# Swapping residues in an antibody Fv against a YafQ family toxin

The target was a type II toxin-antitoxin system YafQ family toxin from Paludisphaera: MSRKRKGERRGPEPTSSTPPEPPPPLTPVFTSQFKRDMKVLANRGWDVAKLQAVMRTIVGCQPLERSRVDHPLRGEWKGCRDCHVEGDWVLIYEIINSEAIFHRTGTHFDVFGR

The starting Fv, with heavy (HC) and light (LC) chains each numbered sequentially: VH: EVQLVESGGGLVQPGGSLRLSCAASGFDFDDYAMHWVRQAPGKGLEWVASIVVLIGLPYYADSVKGRFTISADTSKNTAYLQMNSLRAEDTAVYYCARNALGILRGDSIILDYWGQGTLVTVSS VL: DIQMTQSPSSLSASVGDRVTITCRASQDIGDNLAWYQQKPGKAPKLLIYSASTLQSGVPSRFSGSRSGTDFTLTISSLQPEDFATYYCQQSDSSSRTATFGQGTKVEIK

The predicted pose of the binder on its target:
Amino acid sequence: MSRKRKGERRGPEPTSSTPPEPPPPLTPVFTSQFKRDMKVLANRGWDVAKLQAVMRTIVGCQPLERSRVDHPLRGEWKGCRDCHVEGDWVLIYEIINSEAIFHRTGTHFDVFGR
Amino acid sequence: EVQLVESGGGLVQPGGSLRLSCAASGFDFDDYAMHWVRQAPGKGLEWVASIVVLIGLPYYADSVKGRFTISADTSKNTAYLQMNSLRAEDTAVYYCARNALGILRGDSIILDYWGQGTLVTVSS
Amino acid sequence: DIQMTQSPSSLSASVGDRVTITCRASQDIGDNLAWYQQKPGKAPKLLIYSASTLQSGVPSRFSGSRSGTDFTLTISSLQPEDFATYYCQQSDSSSRTATFGQGTKVEIK
Repeated sequence: MSRKRKGERRGPEPTSSTPPEPPPPLTPVFTSQFKRDMKVLANRGWDVAKLQAVMRTIVGCQPLERSRVDHPLRGEWKGCRDCHVEGDWVLIYEIINSEAIFHRTGTHFDVFGR
Repeated sequence: EVQLVESGGGLVQPGGSLRLSCAASGFDFDDYAMHWVRQAPGKGLEWVASIVVLIGLPYYADSVKGRFTISADTSKNTAYLQMNSLRAEDTAVYYCARNALGILRGDSIILDYWGQGTLVTVSS
Repeated sequence: DIQMTQSPSSLSASVGDRVTITCRASQDIGDNLAWYQQKPGKAPKLLIYSASTLQSGVPSRFSGSRSGTDFTLTISSLQPEDFATYYCQQSDSSSRTATFGQGTKVEIK
């Protein structure tokens, strides 16, 4: 039966003797402003399901598609990340202590004022 | 006051489908996880599924994965359980319940309010 | 999955008795355990969460404790309204799932 387990060897050699366990899902946290932002977008007729799919990916600790241009922010948003839902639709979030804190969403103008 | 009202139970043949509803009121539905727990006649409680309402994030017991789908409609303050490919062993009273402490403490499952249940009978 | 072994499956007791019900988890779950009471034909009612925290409105004769993976519900002086079935429930934070014990029926002696 040991031969049936040979396929469990991984590619590049890890530095540790034990592969890391997958991270547990994050706890989602929604700010009051984020909830208001979602209502604004729903009232504009935007497809909130697209945003929810991105949020579920973040909470599940799964990699975001490259097209989402996920990147850290600076200045007043230091510690937060910006990713794209589609077009100029951005999602501002932060990961701290196993929490995914969702701060803002909307157009770049909605969130940053230009 | 918190209220949870289940509906949609009934008699169905094996292989059939039903959709259960859980209408919620008296709290901010968007801030919670909603759960389904079932109890077969004369048996104990079995946790079935949950959903983090605001983002539609579902979790399932192994016994129902691939057959049941939990969902929520925040505009109607209602959670749903779509049950497909039903089997005799799915016969139970289905309760909906709210997770205490809201989403900020959703890493623990603490069911502080329950509906009165809706009976699902899977029988030829 | 985490298994919960609840004991006894039933017991008979008189009003005024001290009643003790136990649940054992198959692995370390910390304090992630709740206790529920269910009367026939009714939905369960939360009694205790986080192993030992009493839910609002629950009489102080109910208490919970933990020793390692062993959890205990105690009713210090059984009342007529306490004859019911009791369930423990754990949650698995890594999978966000839950498991109930099989229940303990507390009957009138």

Every structure and binding outcome described here was computed, not measured.

## Trial 1: HC L104->V and LC R96->Y

These swaps in the CDR3 loops left predicted binding essentially unchanged, and the starting Fv remained the working design. LC R96 had hydrogen-bonded to target T27 and the backbone of P25 and L26, whereas tyrosine lay against T27 and P28. Ring packing may have compensated for the lost bonds. HC V104 gave up the leucine's marginal contact.

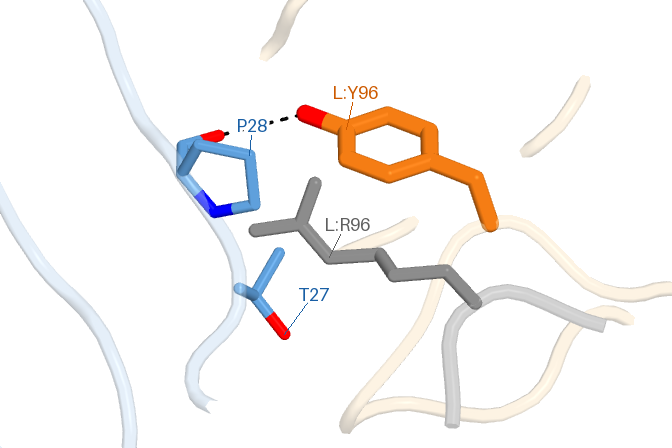
LC R96->Y beside target T27 and P28, with the old binder laid onto the new pose (old side chain gray, new orange, target blue). Only one of the repeated predictions is pictured each time, with dashes for its possible hydrogen bonds; the discussion ignores those that don't recur across predictions.

## Trial 2: HC V52->I and HC D107->W

The pair gave a predicted gain and became the working design. In CDR-H2, HC V52 had only grazed target P28, but the longer isoleucine rested against P28 and F30. In CDR-H3, HC D107 had brushed target T27, and tryptophan found no lasting partner. Better hydrophobic filling or removal of a poorly paired charge could have been responsible.

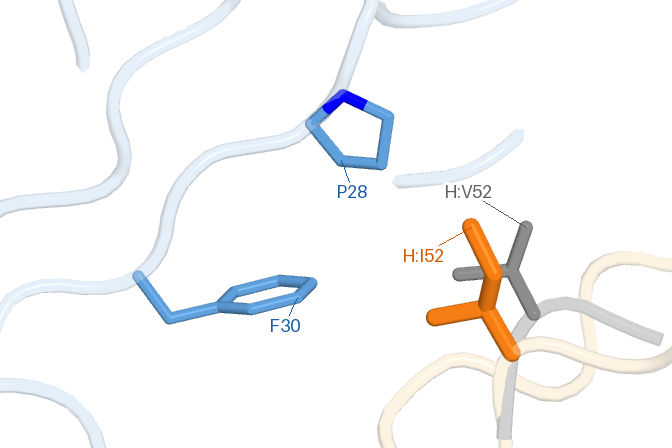
HC V52->I with target P28 and F30.

## Trial 3: HC V53->S and HC I55->T

A large predicted loss followed, and the variant could not be placed reliably on the target. HC V53 had been peripheral, near target Q52, but HC I55 had nestled against P28, F30 and M55 and made a backbone hydrogen bond to R56. Small polar side chains probably suited this hydrophobic patch poorly.

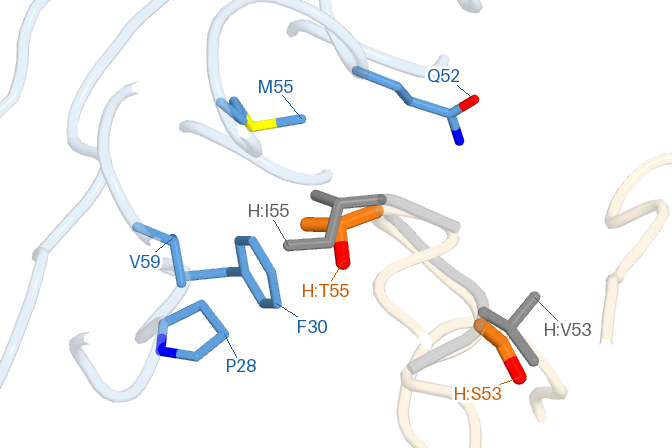
HC I55->T and HC V53->S with target P28, F30, Q52, M55 and V59.

## Trial 4: HC I55->K and HC L57->I

This combination also brought a large predicted loss, with no trustworthy binding geometry. Lysine put a charge where HC I55 had met nonpolar groups, close to the positive target R56. The other swap altered the branching of HC L57, which had leaned on target R56 and V59. Both polar replacements suggested that HC 55 needed a hydrophobic residue, although neither was tested alone.

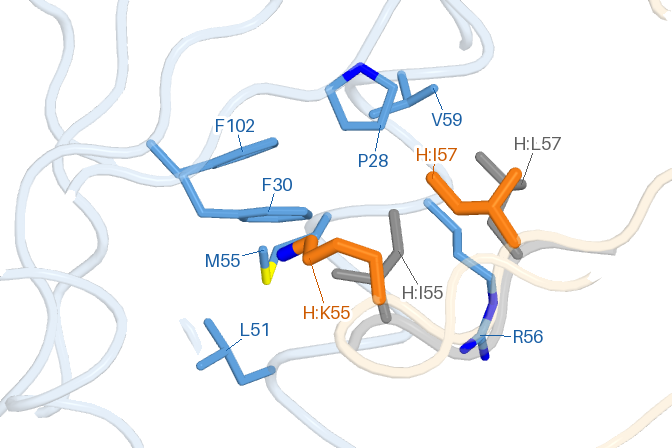
HC I55->K and HC L57->I laid onto the earlier pose, with target P28, F30, M55, R56 and V59.

## Trial 5: HC W107->N and LC S94->Y

Predicted binding stayed level, so neither swap was kept. Both replaced residues that had lacked stable contacts: HC N107 hydrogen-bonded to target T27, and LC Y94 met P24 and bonded to the P22 backbone. However, the pose shifted. HC I52 left target F30, and LC R96 traded its bonds to P25 and T27 for packing against P25, perhaps cancelling the benefit.

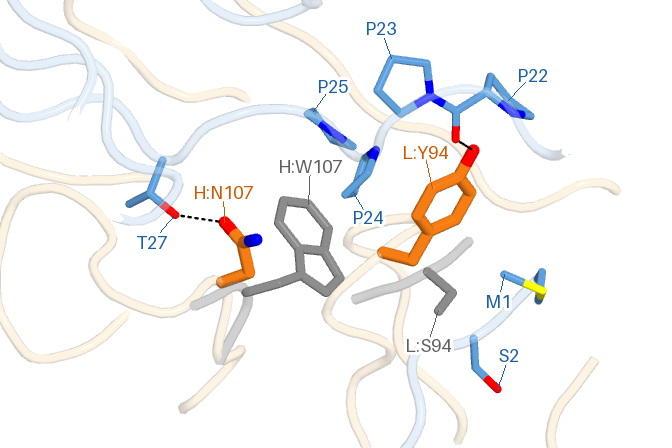
LC S94->Y and HC W107->N near target P22 to P25 and T27, with the old binder laid onto the new pose.

## Trial 6: HC G56->D and HC W107->N

The result was a predicted gain, and both swaps entered the working design. HC N107 again bonded to target T27, whose hydroxyl suits a small amide. HC D56, like the glycine, only skimmed target Q52 and R56, though its charge may have complemented the arginine. As the pose moved, HC I52 left target F30, HC I55 left P28, and LC R96 packed against P25 instead of bonding to it. The contacts did not clearly explain why this pair outperformed the previous one.

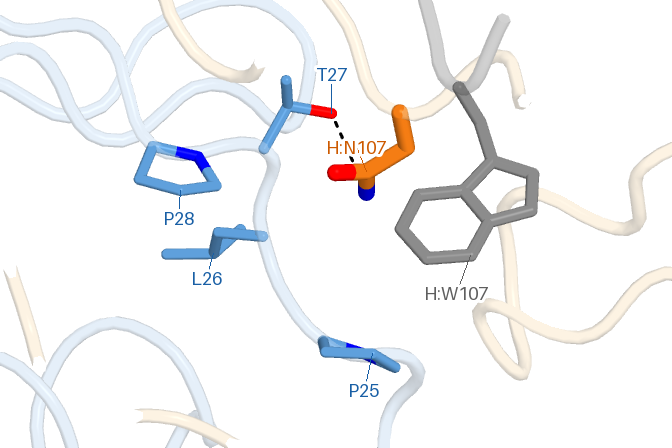
HC W107->N with target P25, L26, T27 and P28.

## Trial 7: HC L54->Y and HC D56->E

These CDR-H2 swaps produced a predicted loss. HC L54 had sat against target F30 and M38 with a backbone bond to Q52. Tyrosine preserved those contacts and also reached F34 and K35, while HC E56 remained as peripheral as the aspartate. The wider contact did not account for the loss, though the ring may have crowded the site.

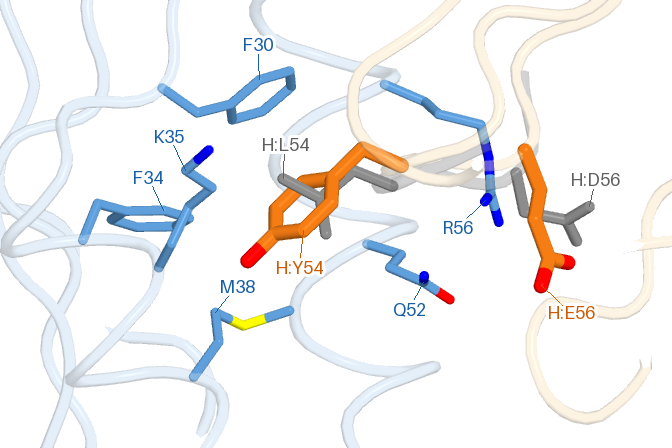
HC L54->Y and HC D56->E with target F30, F34, K35, M38, Q52 and R56.

## Trial 8: HC D31->H and HC N107->D

The predicted loss was large. In CDR-H1, HC D31 had formed a salt bridge with target K35, which histidine merely rested against. HC D107 touched target T27 without the asparagine's hydrogen bond, possibly because a carboxylate cannot donate one. Either missing polar interaction could have been costly.

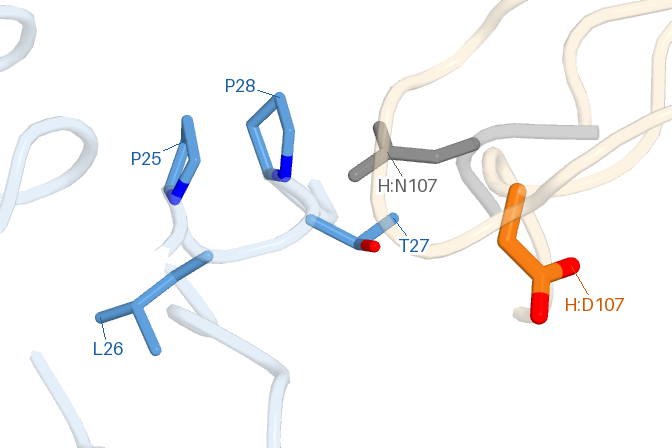
HC N107->D with target P25, L26, T27 and P28.

## Trial 9: HC R105->L and LC R96->E

Together these swaps led to a predicted loss. LC R96 had lain along target P25 and bonded to the L26 backbone, whereas glutamate hardly reached P25. A shorter, negative side chain is a poor partner for backbone carbonyls, which may explain the decline. HC L105 also lost the arginine's faint contact with target T27.

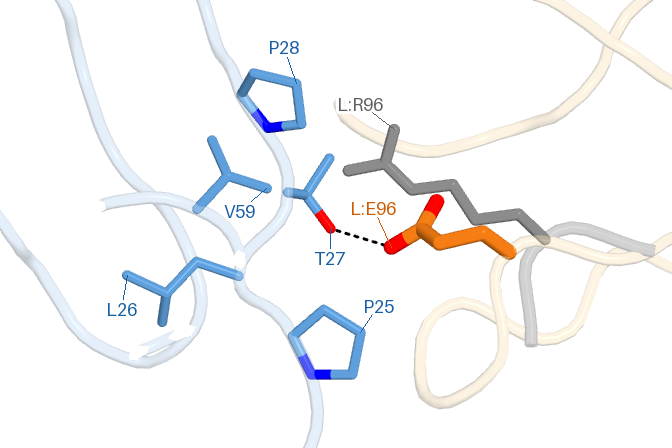
LC R96->E with target P25 to P28 and V59.

## Trial 10: HC I52->L and LC S94->L

This pair registered a predicted loss. Leucine at HC 52 still met target P28, but LC L94 lost the serine's light touch on P24 and P25. Elsewhere, HC I55 regained target P28 while LC R96 let go of P25 and L26. That indirect loosening may have mattered more than the swapped residues' own contacts.

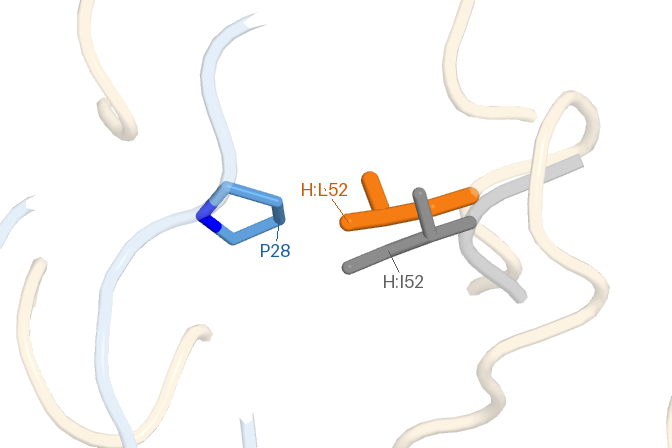
HC I52->L with target P28.

## Trial 11: HC Y59->L and LC R96->N

Another predicted loss left the working design as it was. LC N96 stayed against target P25 but lacked the bond to L26, and HC L59 lost the tyrosine's glancing contact with P25. With the earlier tyrosine and glutamate variants, this suggested that LC 96 needed a large side chain able to bond to or cover this stretch.

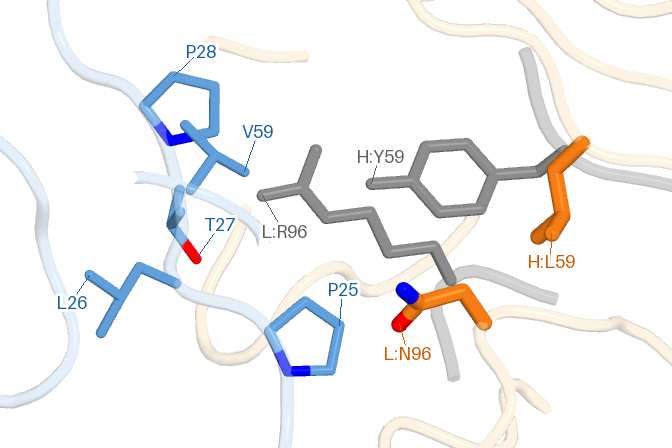
LC R96->N and HC Y59->L with target P25 to P28 and V59.

## Trial 12: HC L104->R and LC S94->Y

These swaps yielded a predicted gain and were carried into the working design. LC Y94 settled against target P24, which serine had only brushed, and aromatic rings pair well with proline. HC 104 had no persistent contact before or after, while HC D30 newly met target K35. The same tyrosine had brought no net gain in trial 5, so its value may have depended on the accompanying swaps.

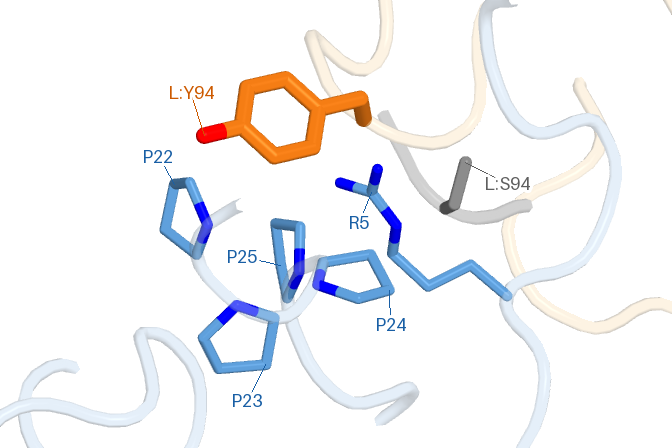
LC S94->Y with target R5 and P22 to P25.

## Trial 13: LC D28->V and LC S93->W

A large predicted loss resulted. LC 28 made no lasting contact as either residue, and LC W93 only grazed target P25, where serine had grazed P24 and P25. The pose shifted, separating HC D30 from target K35 and breaking the backbone bonds from HC D56 to target R56 and HC I103 to target E99. The bulky indole may have displaced the Fv.

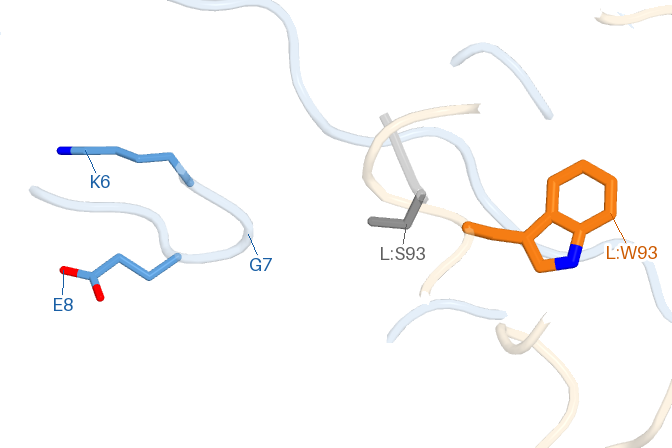
LC S93->W with target K6, G7 and E8.

## Trial 14: HC L57->F and LC N32->D

This variant, too, showed a large predicted loss. HC L57 had rested against target R56, and phenylalanine spread onto P25, V59 and G60 as well. LC 32 had no stable contact in either form. In the altered pose, HC D28 lost its salt bridge to target K35, HC D30 also left K35, and HC I55 left target R56. The ring may have gained local contact at the expense of the overall fit.

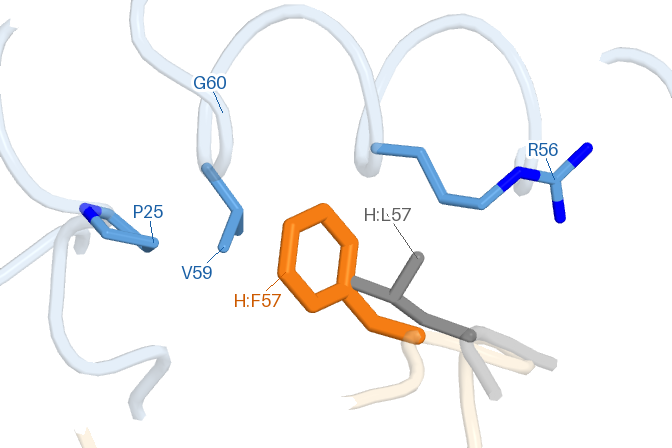
HC L57->F with target P25, R56, V59 and G60.

## Trial 15: HC D31->R and HC I52->D

The two swaps caused a large predicted loss. HC R31 exchanged the salt bridge with target K35 for a hydrogen bond to S32, and HC D52 placed a charge against the nonpolar target P28. HC D30 took up a bridge to K35, but the pose moved and the backbone bonds to target R56 and E99 disappeared. Both new charges were plausibly mismatched.

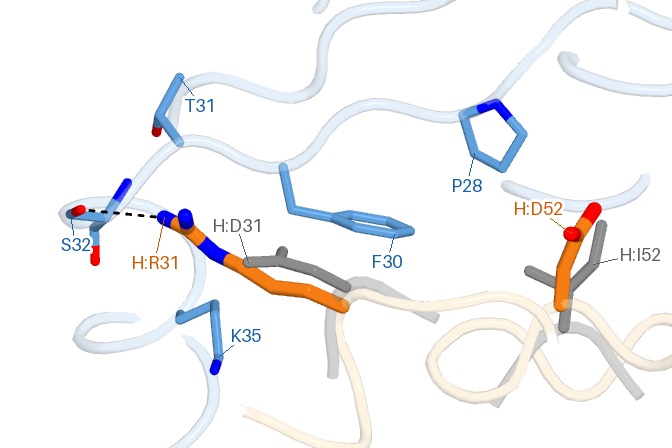
HC D31->R and HC I52->D with target P28, F30, T31, S32 and K35.

## Trial 16: HC I103->V and LC S93->N

Predicted binding held about steady, and the swaps were not adopted. HC V103 lost the isoleucine's packing and backbone bond with target E99, and HC D30 slipped off target K35 as the pose shifted. LC N93 remained marginal near target P24 and P25. The lost contacts therefore appeared dispensable.

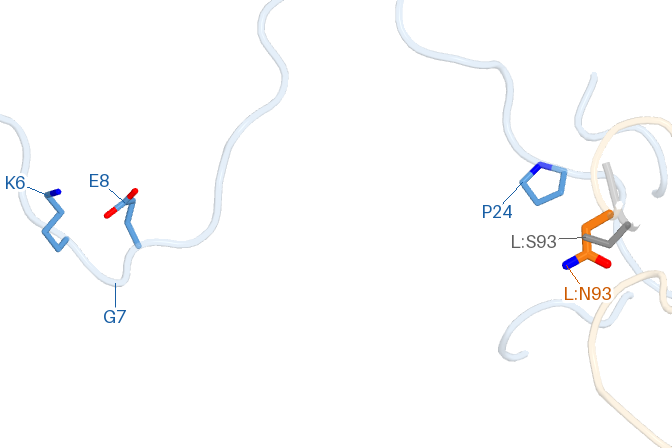
LC S93->N with target K6, G7, E8 and P24.

## What the target wanted

The best design came from trial 12, with a confidently modelled interface and a large predicted gain over the start. It carried HC V52->I, HC G56->D, HC L104->R, HC D107->N and LC S94->Y.

Its sequence was: VH: EVQLVESGGGLVQPGGSLRLSCAASGFDFDDYAMHWVRQAPGKGLEWVASIIVLIDLPYYADSVKGRFTISADTSKNTAYLQMNSLRAEDTAVYYCARNALGIRRGNSIILDYWGQGTLVTVSS VL: DIQMTQSPSSLSASVGDRVTITCRASQDIGDNLAWYQQKPGKAPKLLIYSASTLQSGVPSRFSGSRSGTDFTLTISSLQPEDFATYYCQQSDSYSRTATFGQGTKVEIK

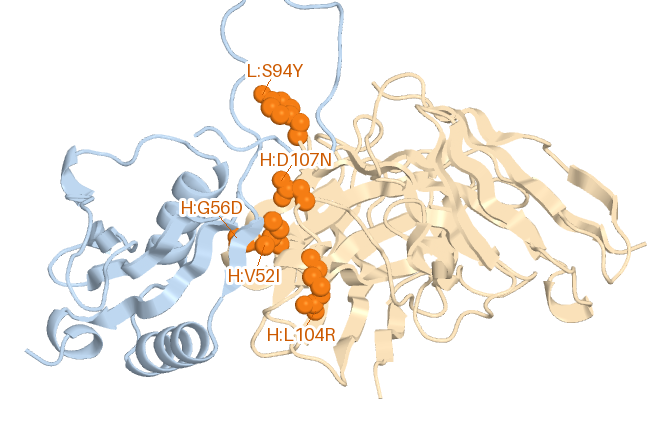
The final complex, with the target pale blue, the binder pale orange and side chains that differ from the start as orange spheres.

Because the swaps came in pairs, each positional preference was an inference. The predictions favored aliphatic residues in CDR-H2: HC I52 against target P28, HC L54 against F30, F34 and M38, HC I55 against F30, M55, R56 and V59, and HC L57 against R56.

Around that core, they favored acidic residues facing target K35, where HC D28 and HC D31 formed salt bridges. The target's proline-rich loop and adjoining strand were best matched by an amide at HC 107 for P25 and T27, a long hydrogen-bond donor at LC 96 for L26, and an aromatic ring at LC 94 for P24.

The predictions disfavored variants with polar residues at HC 52 or HC 55, no acid at HC 31, or shorter polar residues at LC 96. They also argued against bulky rings at HC 54, HC 57 and LC 93, even where the ring touched more of the target.